User: The target is a HEAT repeat domain-containing protein from Enterobacterales.

Target sequence: MSTTAISRLVDLTRDTNNDVKTAAIYALGESGYKTTATISRLTDLTRDINNDVKIAAIKALGRILRPDTATH

Starting minibinder: SPDARFLAELGGLSLATLARILAEIIGAARDLISQLVRKLKSGKGTKDDARTVRELREILRELLRARDSVRAAM

Co-folded model of the target and the binder:
């Protein structure tokens, strides 16, 4: 996934529509992109008032912060 | 270890900052699991809520392992 696409996904996490926020958060989790900005933004979203946003952020961070399962 | 290699890929975060972030996410996951379990016990929960609890518990185990790995490296 390109850095432009990641930047757009990060911007979409600020959308007022919680369905859009949630979709962007899940896409960031699937991307595996592990910058400080991505991790920091997702961490802030774990404190969102909306539970669906919180759930998505925790899942995405769990996916990003999870040990690599392909090399053991 | 695989955990240490994964954490080295986190793009410039200090171990202290990463430990703090992990603690925050662990707390958020535990709080949300508690909310959803209470909802399920009250009879207002959905199948999606039950699935989410199972997924969050798995994620919580992974986060606790990551936290322990970071603590050991500090």
């Amino acid at each position: 996934m390109s850095t432009t696409a990641i930047s757009r996904l990060v911007d979409l996490t600020r959308d007022t529509n919680n369905d859009v926020k949630t979709a962007a958060i899940y896409a960031l989790g699937e991307s595996g992109y592990k910058t400080t900005a991505t991790i920091s933004r997702l961490t802030d979203l774990t404190r969102d008032i909306n539970n669906d946003v919180k759930i998505a952020a925790i899942k995405a961070l769990g996916r990003i912060l999870r040990p690599d399962t392909a090399t053991h | 270890s695989p955990d240490a290699r994964f954490l080295a890929e986190l793009g410039g975060l200090s171990l202290a900052t990463l430990a703090r972030i992990l603690a925050e996410i662990i707390g958020a996951a535990r709080d949300l699991i508690s909310q959803l379990v209470r909802k399920l016990k009250s009879g207002k929960g959905t199948k999606d809520d039950a699935r989410t609890v199972r997924e969050l518990r798995e994620i919580l185990r992974e986060l606790l392992r990551a936290r322990d790995s970071v603590r050991a490296a500090m």

All structures and effects on binding here are computational predictions, not measurements.

The first design carries L10G, in the binder's first helix, where the leucine rests against target K34 and L65. Does it gain or lose affinity compared with the start, our reference?

Model: Neither; predicted affinity is conserved. Glycine makes no lasting target contact, while binder E24 picks up target T43. The leucine's contacts seem dispensable here.

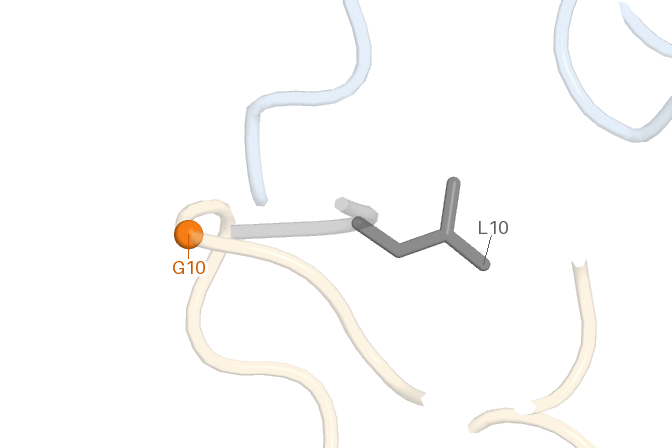
L10G is shown with the old binder laid onto the new pose and no target residue near enough to draw; close-ups use gray for old side chains, orange for new and blue for target residues. These views use one predicted model apiece and draw its polar contacts as dashes; the description keeps to bonds found in a majority of the models.

User: Does D3S/F6G/L32F strengthen binding? Binder D3 and F6 touch target P67, and L32, in helix 2, lies against target K54 and I55.

Model: No, predicted binding gets weaker. The binder cannot be placed reliably, so there are no contacts to interpret, and no single substitution can be blamed.

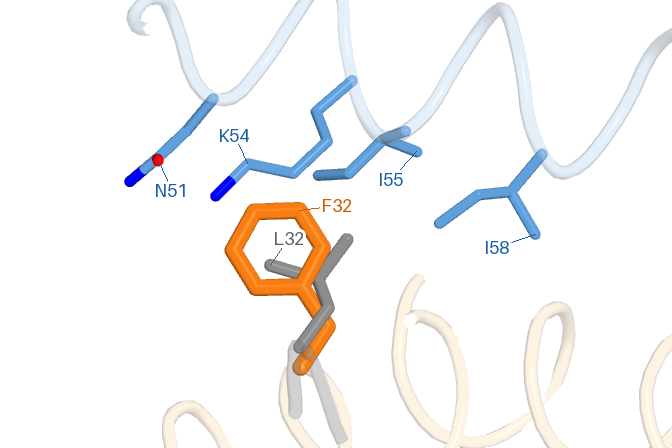
L32F is shown with target N51, K54, I55 and I58.

User: F6L/L10D changes the helix 1 residues that meet target P67, K34 and L65. Does the binder hold on more or less avidly?

Model: Apparently neither; modelled binding looks unchanged. Binder L6 has no stable partner and D10 only grazes target K34, suggesting that this reference depends little on those helix 1 contacts.

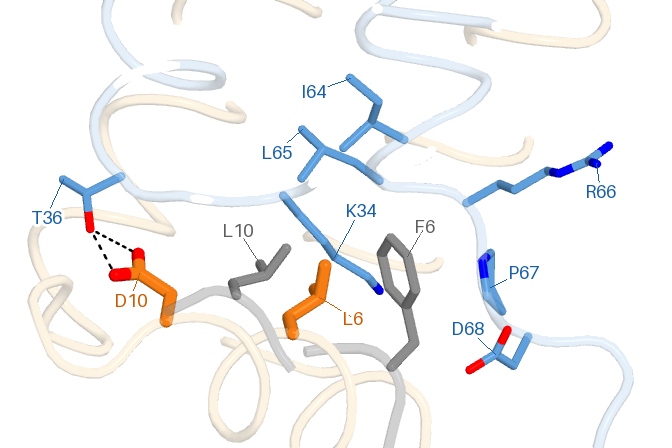
F6L/L10D is shown with target residues including K34, L65 and P67.

User: Explain whether S34D gains or loses affinity. This helix 2 serine has no regular contact with the target.

Model: Neither; computed affinity holds. The aspartate also stays off the target, which probably explains the tolerance. Binder G11 loses its backbone hydrogen bond to target T36 at no evident cost.

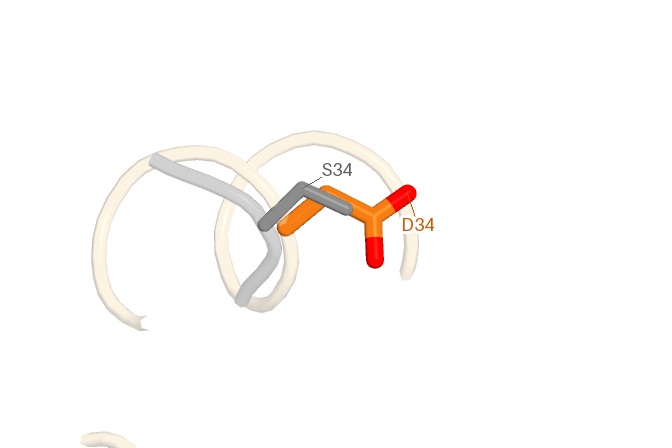
S34D is shown with no target residue close enough to draw.

User: Does G11E strengthen binding? It replaces that same loop glycine, whose backbone bonds to target T36 in the reference.

Model: No, binding is expected to stay about the same. The glutamate finds no lasting partner and the hydrogen bond disappears, again suggesting that this bond matters little.

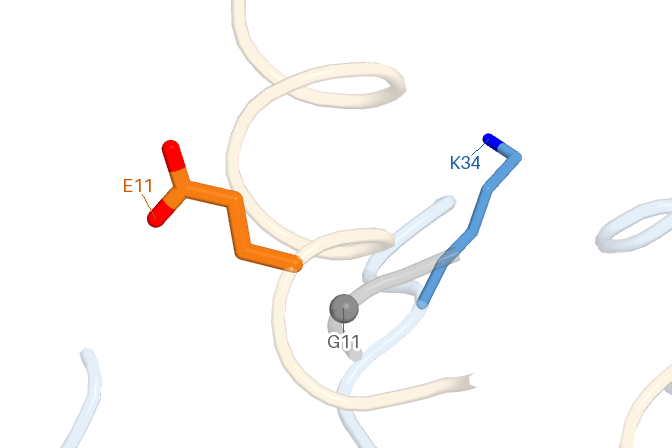
G11E is shown with target K34.

User: In the same binder loop, L13 leans on target I39. After L13F, is binding more or less avid?

Model: More avid, by prediction, and this design becomes the reference. The phenylalanine covers target T36 as well as I39. Binder L63 gains contact with target L65, while G11 gives up its hydrogen bond. The broader ring probably buries more nonpolar surface on the target helix.

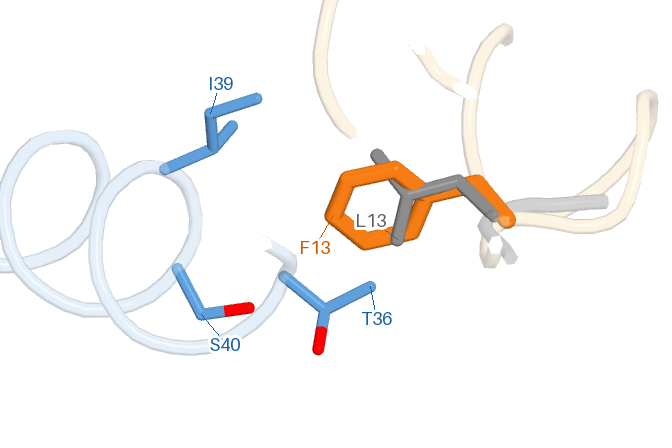
L13F is shown with target T36, I39 and S40.

User: Does F6S/G12R/E24L gain or lose affinity? Binder F6 now lies along target L65, R66 and P67, and loop residue G12 brushes target T36. In helix 2, E24 touches target T43 and forms a salt bridge with R47.

Model: It loses predicted affinity. Binder S6 has no stable contact, and R12 and L24 only skim target T36 and R47, respectively. Binder L7 takes over from L63 against target L65, G11 regains its hydrogen bond, and Q35 loses one to target N51. Losing the ring or the salt bridge could contribute, but their effects cannot be separated.

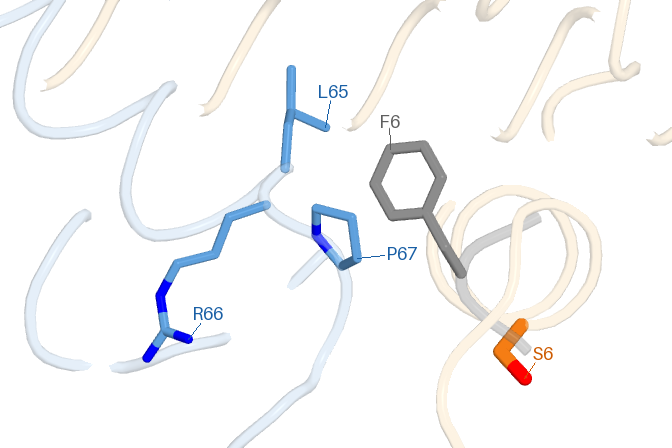
F6S is shown with target L65, R66 and P67.

User: Does L32P strengthen binding? In the reference, this helix 2 leucine sits against target I55.

Model: No, modelled binding stays about the same. The proline touches target K54 and I55, and binder E62 gains a salt bridge to target R66. Proline usually strains a helix, so the added contacts may offset a cost.

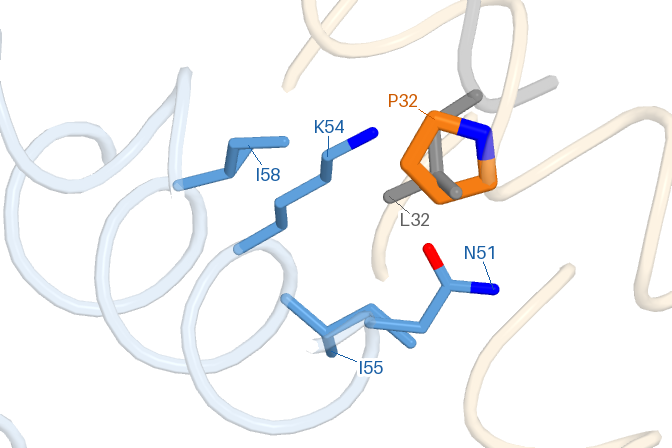
L32P is shown with target N51, K54, I55 and I58.

User: Binder T52, in helix 3, also meets target I55. After T52M, does the binder bind more or less avidly?

Model: Far less avidly, the prediction suggests. No dependable pose emerges, so the reason is uncertain. One possibility is that the space beside target I55 suits a short, branched side chain and cannot hold a long methionine.

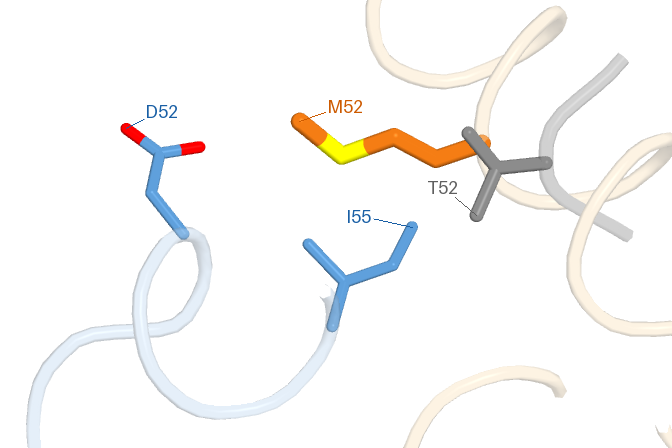
T52M is shown with target D52 and I55.

User: Explain whether E62N gains or loses affinity. This helix 3 glutamate rests against target R66.

Model: It gains predicted affinity, making L13F/E62N the reference. The asparagine is shorter and uncharged, and only brushes target P67. The contacts do not explain the improvement.

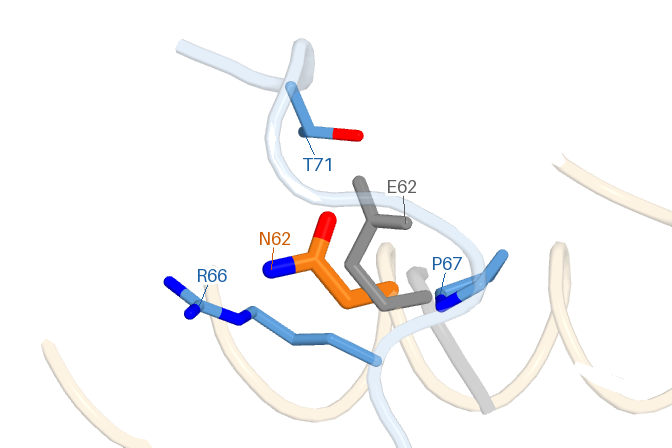
E62N is shown with target R66, P67 and T71.

User: Does L22R strengthen binding? The leucine, in binder helix 2, makes only glancing contact with target L65.

Model: No, computed binding gets much weaker, and the complex has no trustworthy arrangement. With so little target contact, the leucine may mainly support the binder's own helical packing, where a long, charged arginine would be hard to bury.

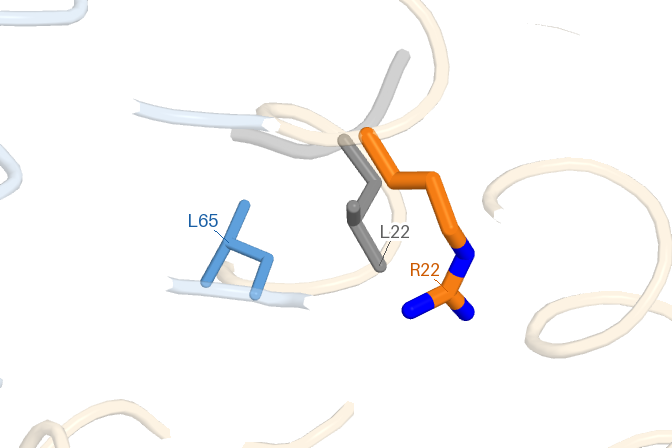
L22R is shown with target L65.

User: Binder E24 touches target T43 and pairs with R47, while I59, in helix 3, lies against target K59. Is binding more or less avid after E24I/I59S?

Model: More avid, according to the model, so both substitutions join the reference. Binder I24 keeps the contact with target T43 without the salt bridge, and S59 meets target I58. Binder E55, L56 and L63 gain packing against target K59, I55 and G62, respectively. The smaller serine may let helix 3 settle closer, though neither substitution can be credited alone.

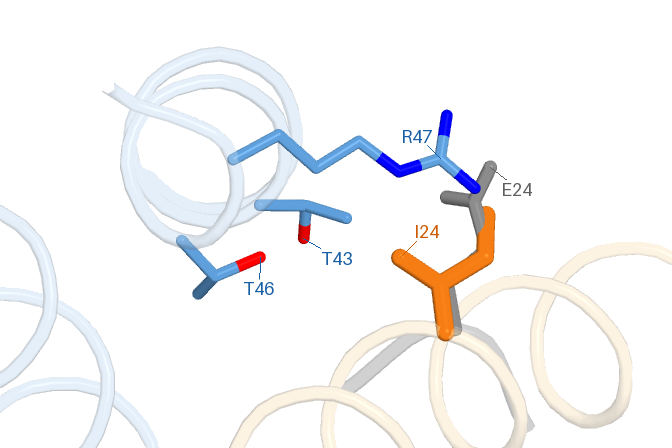
E24I is shown with target T43, T46 and R47.

User: Does I25V gain or lose affinity? This helix 2 isoleucine contacts target L61.

Model: Neither; affinity is predicted to hold. Valine still reaches target L61 and also touches T46. It is likewise branched and nonpolar, which probably lets it do the same job with one carbon fewer.

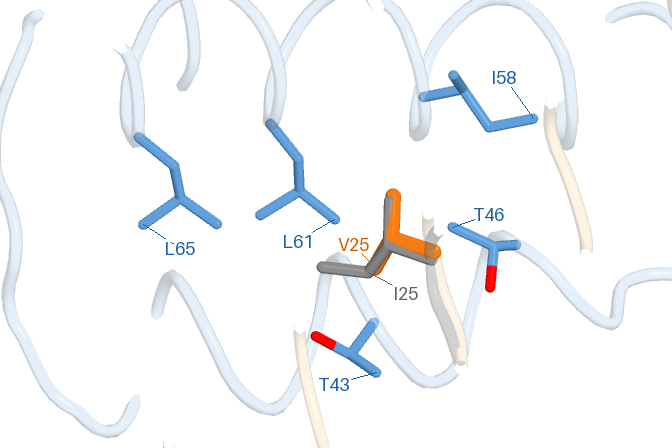
I25V is shown with target T43, T46, I58, L61 and L65.

User: Does L22V strengthen binding? Binder L22 still just grazes target L65.

Model: No, predicted binding stays about level. Valine grazes the same residue, and binder N62 gains a hydrogen bond to the backbone of target G62. Taken with L22R, this suggests that nonpolar character matters more than exact size at this position.

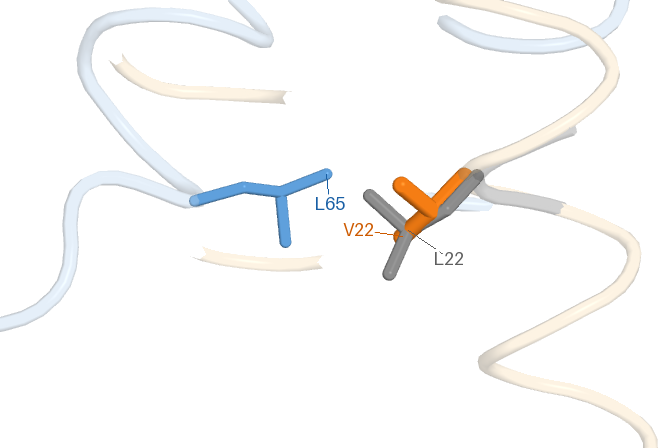
L22V is shown with target L65.

User: Binder I25 touches target L61. In helix 3, E55 lies against target K59 and forms a salt bridge with it, and R65 meets target P67. After I25R/E55V/R65K, is binding more or less avid?

Model: Far less avid in the prediction, with no reliable placement of the binder. Putting a charge against target L61 while removing the partner of target K59 is a plausible cause, but the individual effects are unknown.

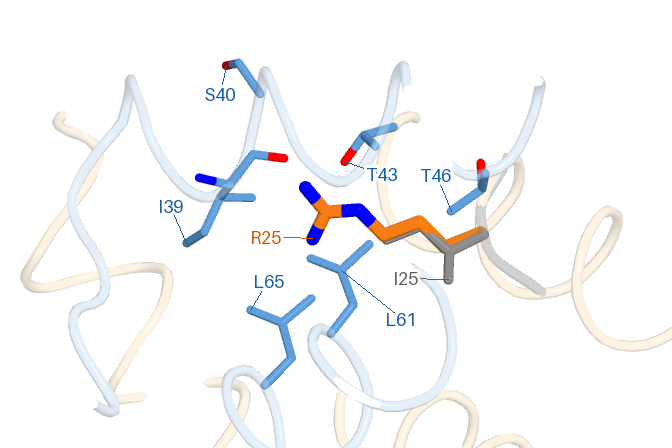
I25R is shown laid onto the earlier design's pose, with target residues including T43, T46, L61 and L65.

User: Explain whether L32Q/T52V/S69I gains or loses affinity. Binder L32 contacts target K54 and I55, T52 contacts target I55, and S69, late in helix 3, skims target P67.

Model: It gains computed affinity and becomes the reference. Binder Q32 hydrogen-bonds to target N51 while lying against I55 and I58. Binder V52 stays on target I55, and I69 rests on target P67. Binder A28 replaces A29 against target I58, and R51 comes near the like-charged target K59. The new hydrogen bond and fuller nonpolar packing may outweigh that repulsion, but the credit belongs to the set.

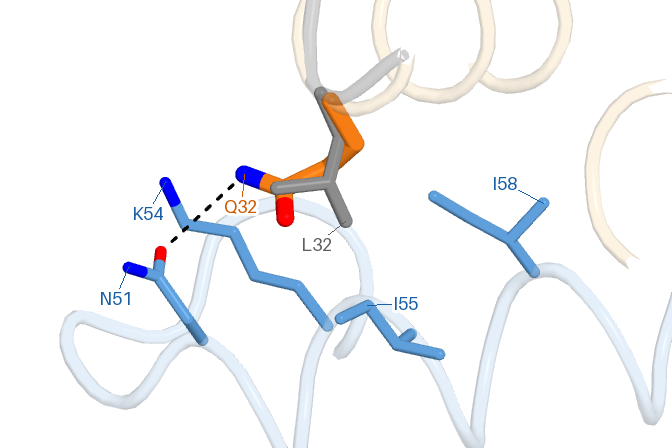
L32Q is shown with target N51, K54, I55 and I58.

User: Does Q35M strengthen binding? This helix 2 glutamine is in only faint contact with target N51.

Model: No, expected binding is about the same, so the reference stands. Methionine sits more fully against target N51, while binder I21 loses contact with target I39. The two changes may cancel.

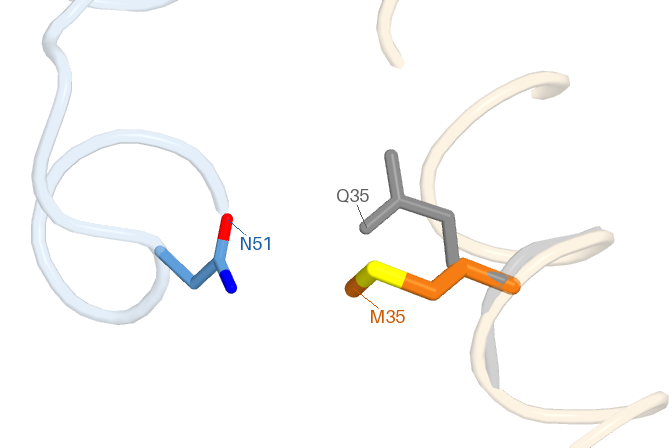
Q35M is shown with target N51.

User: Which design ranks best overall?

Model: The one carrying L13F/E24I/L32Q/T52V/I59S/E62N/S69I. It is predicted to bind far better than the start, with a confidently modelled interface.

Its sequence: SPDARFLAELGGFSLATLARILAIIIGAARDQISQLVRKLKSGKGTKDDARVVRELRESLRNLLRARDIVRAAM

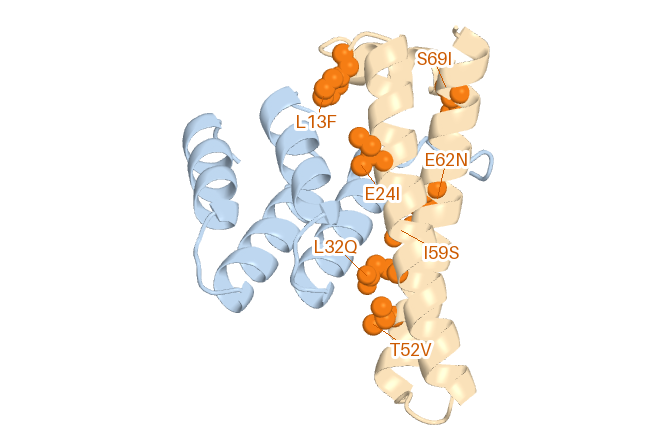
The whole final complex is shown with the target pale blue, the binder pale orange and the side chains that differ from the start as orange spheres.

User: What does this target want from a binder?

Model: The predictions favor a largely nonpolar face against the target's helices. That means an aromatic ring at binder position 13 over target T36 and I39, and branched hydrophobic residues at 21, 24 and 25 along target I39, T43 and L61. Binder A28, a compact residue at 52 and L56 cover target I55 and I58, while binder L63 meets target G62 and L65. Binder F6, R65, A66 and I69 gather around P67 in the target's loop.

Polar contacts complete the face: binder Q32 bonds to target N51, and binder E9 and E55 pair with target K34 and K59. Asparagine is favored over glutamate at binder position 62. Only F13 and N62 improve predicted binding as single substitutions; I24, Q32, V52, S59 and I69 are supported in combinations.

The predictions argue against arginine at binder position 22 and methionine at 52. More tentatively, since these come with other substitutions, they disfavor glycine or serine at 6, phenylalanine at 32, and arginine at 25 together with loss of the glutamate at 55.